Scientist: The target is a nitroreductase family protein: MELLDVMLKRRSTRKFNQEPITKEELDKILASALLAPTSMNRKPCNFMVVERKETLEELSKAKDHGADLISGADKAIVVVADTFLADTWIEDSSIALTYMHLMAAELDIGSCWVQIHLRSRDGVDSEEIVREILKIDDYYRVVGILALGHSDNIPKPHSLEDIDKNKIHFLV

The starting design is a 65-residue minibinder: FMGNLKEKLPSLTDFEIQTLHNDFRDGNLAVLVKKLRHQADKSSGAERAAAEQLARDAEAAKARQ

Where do they meet?

Colleague: At target strand residues N46, M48, V80 and D82, and loop residues F84, L85 and K135 through Y140. The binder's first helix presents F15, E16, T19 and D23, a loop adds N28, and the second helix supplies V31, K34, K35, H38 and K42. All structures and outcomes here are computed, with no experiment behind them. Each mutant is compared with its parent, the best design so far.

Scientist: Suppose I claim that K35->Y makes a better binder. Do you agree?

Colleague: No, it is predicted to bind far worse. The binder's K35, on the second helix, forms a salt bridge with target D82 and lies against F84 and Y139. The mutant cannot be placed reliably, perhaps because tyrosine loses the charge and adds a bulky ring.

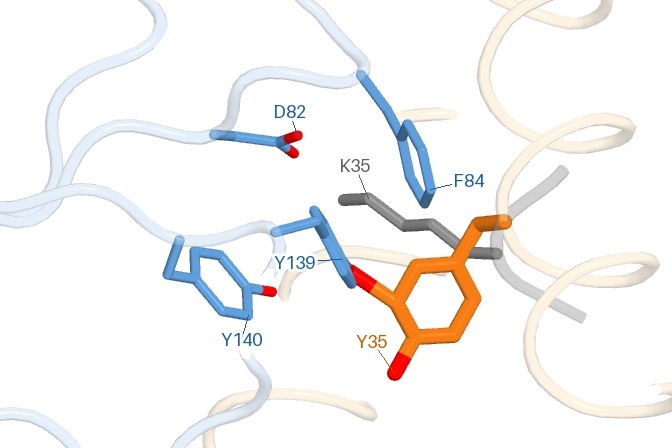
K35->Y near target D82, F84, Y139 and Y140, with the old side chain gray, the new one orange and target residues blue. In every panel, a dashed line is a polar contact in that particular model; the text follows the consensus of the predictions, so the two can differ.

Scientist: Could E16->N/N28->E weaken the interaction?

Colleague: Unlikely; the prediction is stronger binding, so this becomes the parent. On the first helix, E16 puts a negative charge near target D137, whereas asparagine hydrogen-bonds to it. Loop position 28 touches target L85 either way, and the binder's H38 moves its hydrogen bond from D137 to D138. Relieving repulsion plausibly helps, but this pair cannot separate the substitutions.

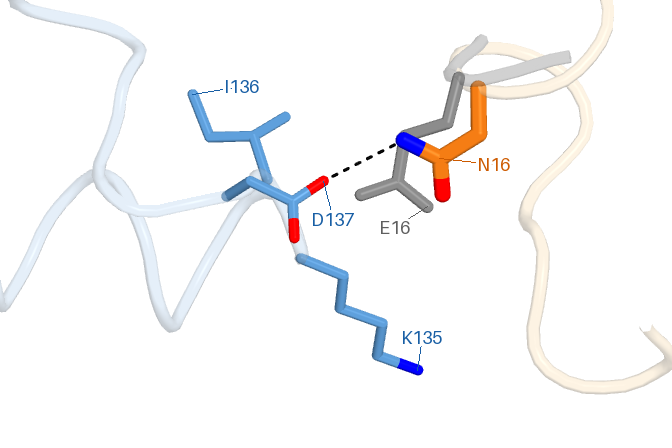
E16->N beside target K135, I136 and D137.

Scientist: Assess whether E28->N damages binding.

Colleague: It doesn't; predicted binding improves, and this is the new parent. The restored asparagine only grazes target L85, while the binder's K35 gains a hydrogen bond to target Y140. Only N16 now differs from the start, so the earlier gain appears to come from position 16.

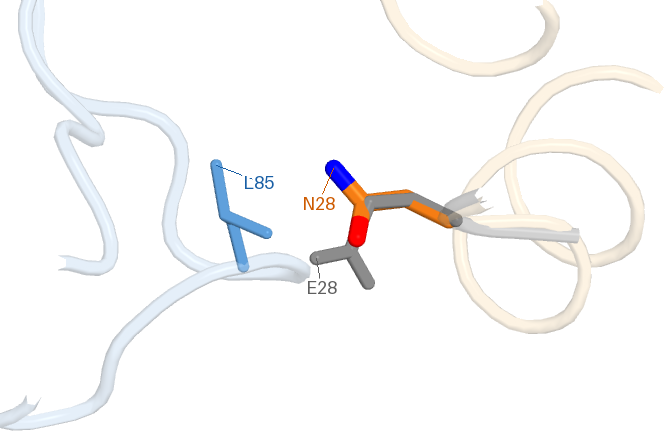
E28->N beside target L85.

Scientist: How would you characterise K35->Q?

Colleague: Binding is predicted to be impaired. Glutamine still lies against target F84 and Y139, but the salt bridge to D82 becomes a neutral hydrogen bond, and the bond to Y140 disappears. That suggests polarity only partly replaces the positive charge.

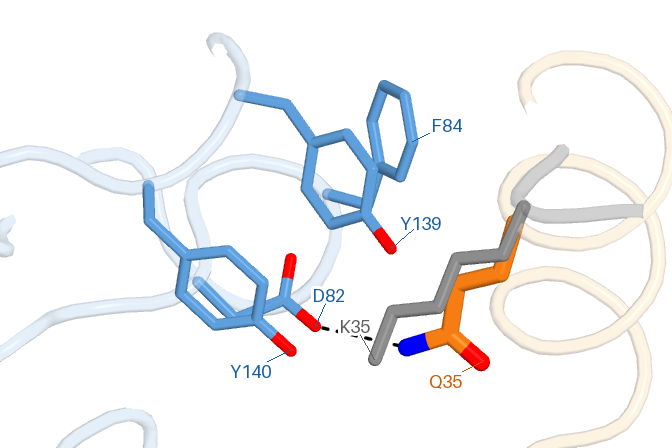
K35->Q among target D82, F84, Y139 and Y140.

Scientist: My next claim is that V31->W/K34->M beats the parent.

Colleague: I disagree; modelled binding is much worse. On the second helix, position 31 still meets target F84 and L85, and 34 still meets F84, but the binder's K35 loses its bond to Y140. Tryptophan may be too large for valine's place, though neither substitution is isolated.

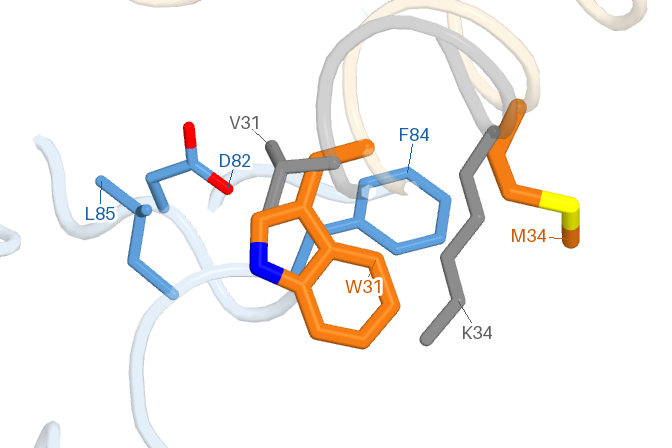
V31->W/K34->M near target D82, F84 and L85.

Scientist: Might K35->L weaken the interaction?

Colleague: Yes, it is expected to weaken it greatly. Leucine keeps the contacts with target F84 and Y139 but can bond with neither D82 nor Y140. The binder's F15 also loses touch with target M48. Since glutamine fares less badly, this spot seems to need a polar tip as well as a hydrocarbon stem.

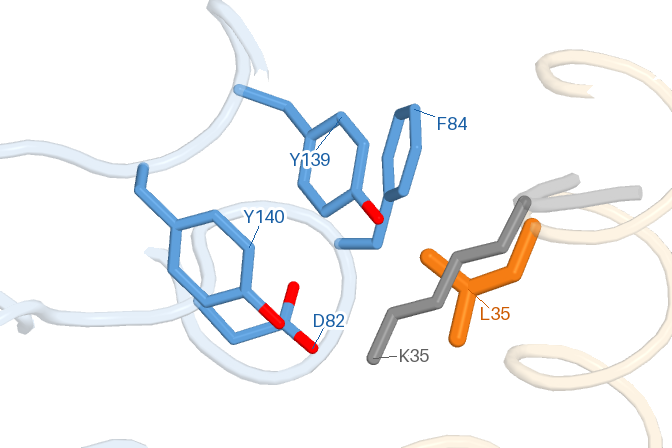
K35->L among target D82, F84, Y139 and Y140.

Scientist: Does K6->R/N16->P damage binding?

Colleague: It does; predicted binding suffers. Loop position 6 has no lasting target contact with either residue. Proline at 16 gives up the hydrogen bond to target D137, and the binder's K35 loses its bond to Y140. Proline, which can also strain a helix, is the likelier cause.

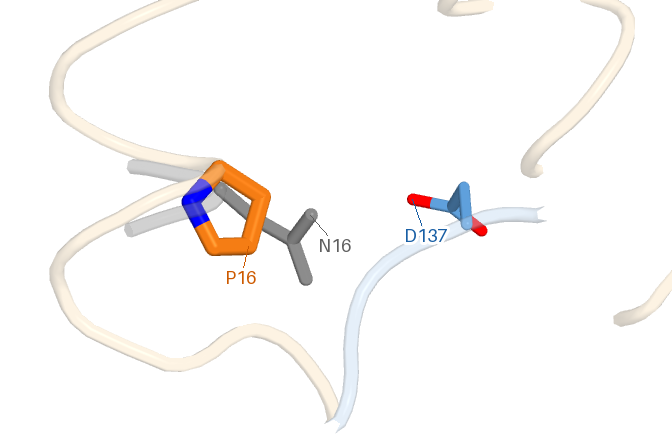
N16->P beside target D137.

Scientist: Characterise the outcome of F15->Q/K35->E.

Colleague: Severely impaired binding is predicted, with no dependable placement on the target. The parent's F15, on the first helix, nestles among target N46, M48, V80, I136 and Y140. Glutamine would suit that largely hydrophobic patch poorly, and glutamate at 35 would face D82 with the same charge. Either could be responsible.

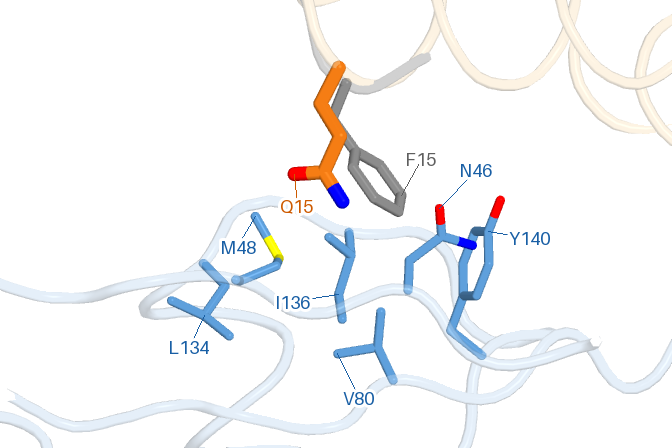
F15->Q, laid onto the parent's pose, among target N46, M48, V80, L134, I136 and Y140.

Scientist: Say N16->E/A30->G is the better binder. Agree or disagree?

Colleague: Disagree; it is computed to bind far worse. Glutamate again crowds target D137 with negative charge. The binder's H38 switches its hydrogen bond back from D138 to D137, and K35 loses its bond to Y140. Position 30 makes no persistent target contact, but glycine could loosen the second helix.

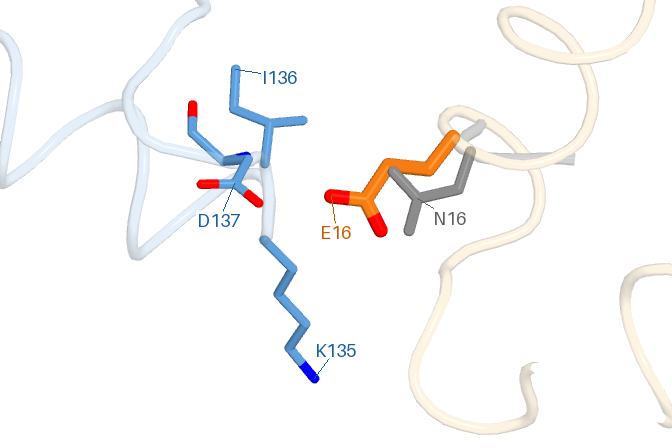
N16->E beside target K135, I136 and D137.

Scientist: Could K34->R weaken the interaction?

Colleague: Unlikely; predicted binding stays similar, and the parent is kept. Arginine rests against target F84 as lysine does, and the binder's N28 settles closer to L85. Both side chains are long and positively charged, which may make them interchangeable here.

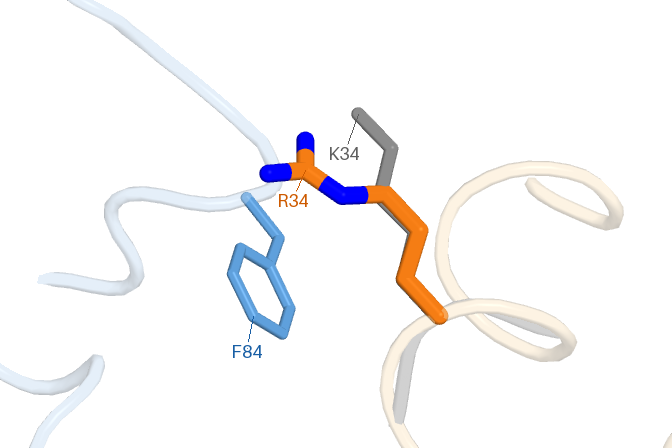
K34->R beside target F84.

Scientist: Assess whether N16->H/K34->W harms binding.

Colleague: It does, and heavily, in the prediction. Histidine touches target I136 and bonds to D137 through the backbone, while tryptophan reaches Y139 as well as F84. However, the binder's K35 loses its bond to Y140, and H38 loses its hold on D137 and D138. The larger rings may gain contact at their neighbours' expense.

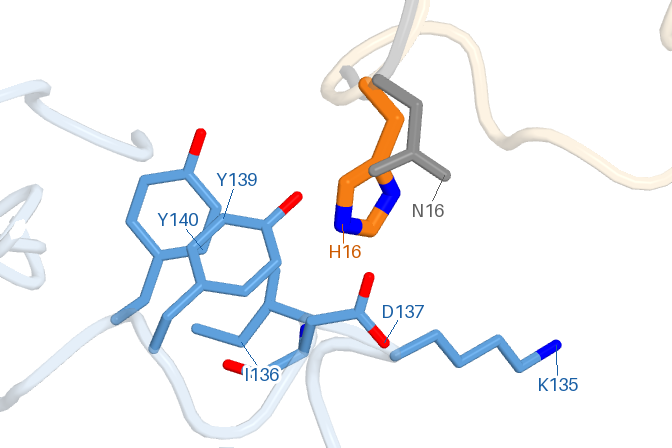
N16->H near target K135, I136, D137, Y139 and Y140.

Scientist: What is the outcome of T13->Q/H38->M?

Colleague: Weaker predicted binding. In the binder's loop, T13 only brushes target K135, whereas glutamine rests against it and hydrogen-bonds to its backbone. On the second helix, methionine keeps histidine's contact with target Y139 and adds F84, but gives up D137 and the bond to D138. The binder's K35 also loses its bond to Y140. Those losses may outweigh the gains.

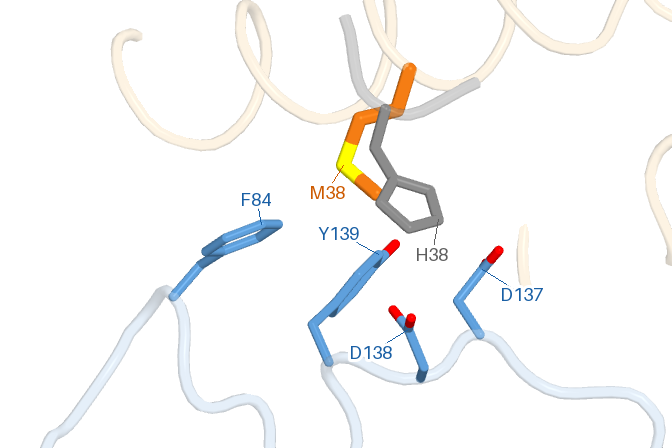
H38->M among target F84, D137, D138 and Y139.

Scientist: I claim F15->Y/K35->E improves on the parent.

Colleague: The prediction disagrees: it is far worse, with no trustworthy bound arrangement. Tyrosine keeps the ring but brings a hydroxyl toward target M48, V80 and I136. Glutamate would again oppose D82, which might suffice to explain the result, so the effect of tyrosine remains unknown.

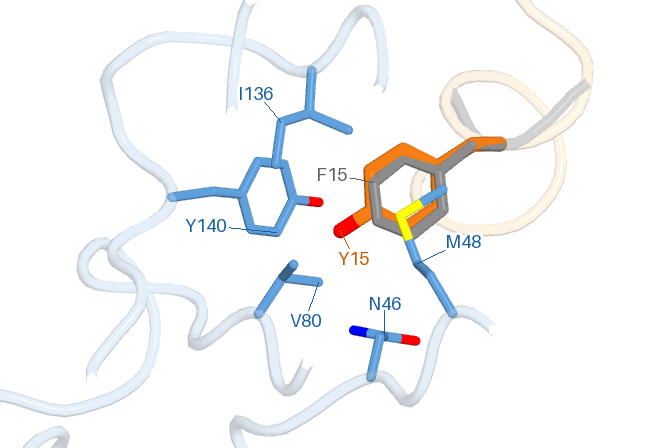
F15->Y, laid onto the parent's pose, among target N46, M48, V80, I136 and Y140.

Scientist: Could K34->L/K35->R loosen the interaction?

Colleague: Yes, a large loss is expected. Leucine still touches target F84, and arginine keeps the salt bridge to D82 and the contacts with F84 and Y139. The bond to Y140 goes, as does the binder's H38 contact with D137, although its D23 no longer sits close to D82. These shifts don't clearly explain so large a drop, but keeping the salt bridge is evidently not enough.

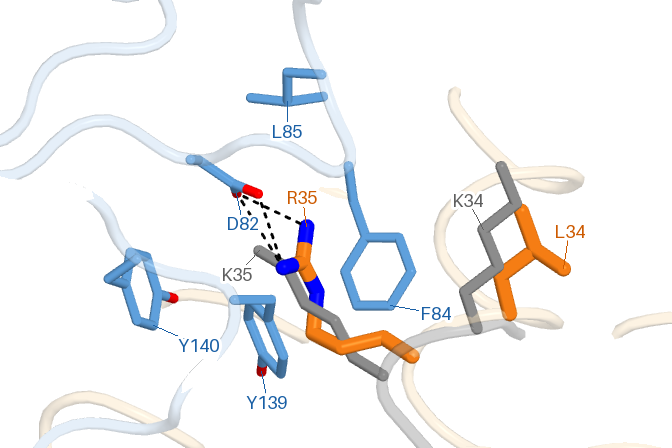
K34->L/K35->R near target D82, F84, L85, Y139 and Y140.

Scientist: Is N16->D/K42->A damaging?

Colleague: It is; modelled binding declines. Both substitutions concern target D137. Aspartate replaces a hydrogen bond with a like charge, and alanine removes the salt bridge from K42, further along the second helix. The binder's K35 loses its bond to Y140 too. Poorer charge matching probably explains it, though the blame cannot be divided.

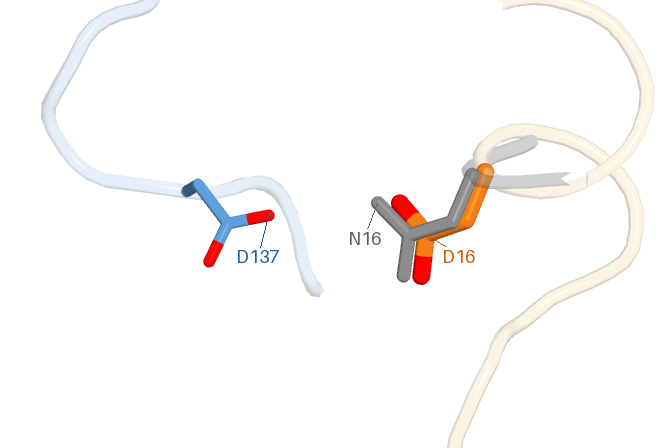
N16->D beside target D137.

Scientist: Characterise binding with T19->I/V31->D.

Colleague: It is predicted to be badly impaired, and the binder's position becomes uncertain. On the parent's first helix, T19 only skims target N46 and Y140, while V31 sits against F84 and L85. Pressing a charged aspartate onto those hydrophobic residues seems the greater problem, but isoleucine may contribute.

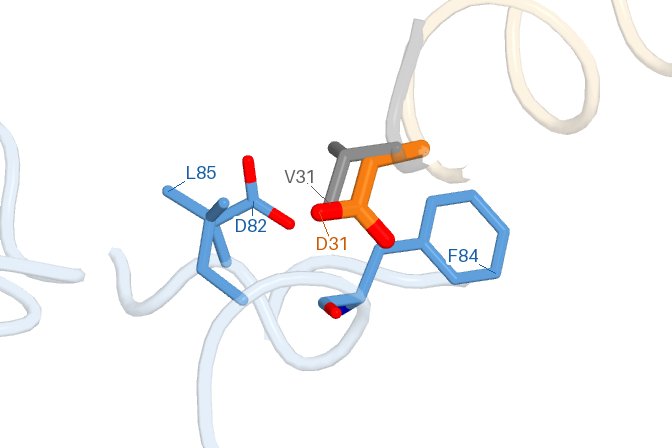
V31->D near target D82, F84 and L85.

Scientist: Suppose D23->A/K34->A binds better than the parent. Agree?

Colleague: No, predicted binding is much worse. Alanine at 23, on the first helix, removes a like charge near target D82 and makes no lasting contact. Alanine at 34 still touches F84. The contacts don't account for the drop, though the shorter side chain may cover F84 less well.

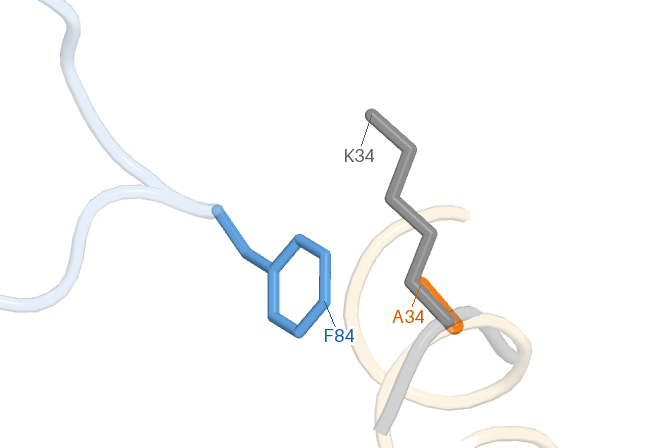
K34->A beside target F84.

Scientist: Which design comes out best overall?

Colleague: The starting design with E16->N alone, which is predicted to bind far better than the start, with a confidently modelled interface: FMGNLKEKLPSLTDFNIQTLHNDFRDGNLAVLVKKLRHQADKSSGAERAAAEQLARDAEAAKARQ

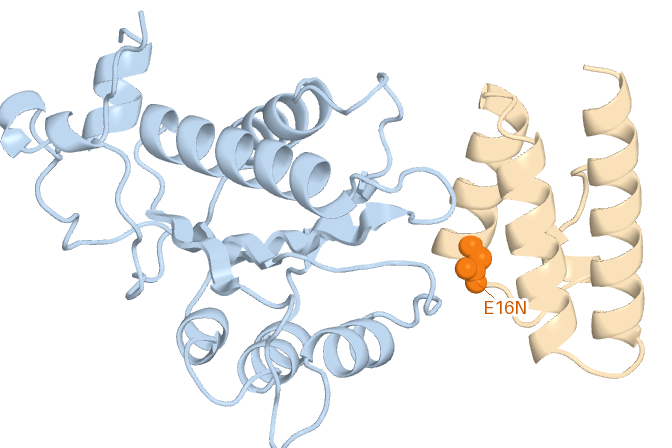
The final complex, with the target pale blue, the binder pale orange and the side chain that differs from the start as orange spheres.

Scientist: What does this target want from a binder?

Colleague: The predictions favor lysine at binder position 35, with its stem against target F84 and Y139 and its tip bonding to D82 and Y140. Beside the target's acidic D137 and D138, they favor a neutral hydrogen-bonding asparagine at 16, along with H38 and a positive K42. Hydrophobic contact comes from F15 in the patch around target M48, V80 and I136, and from a compact V31 against F84 and L85. Position 34 takes a long, positive lysine or arginine over F84. Support for F15, V31, H38 and K42 is less direct, because they change only in paired substitutions.

The predictions argue against acidic residues at 16, glutamate at 28 and loss of the lysine at 35. More tentatively, they disfavor a charge at 31 and large rings at 31 or 34. New contacts appear to be a poor trade when they disturb the existing polar bonds.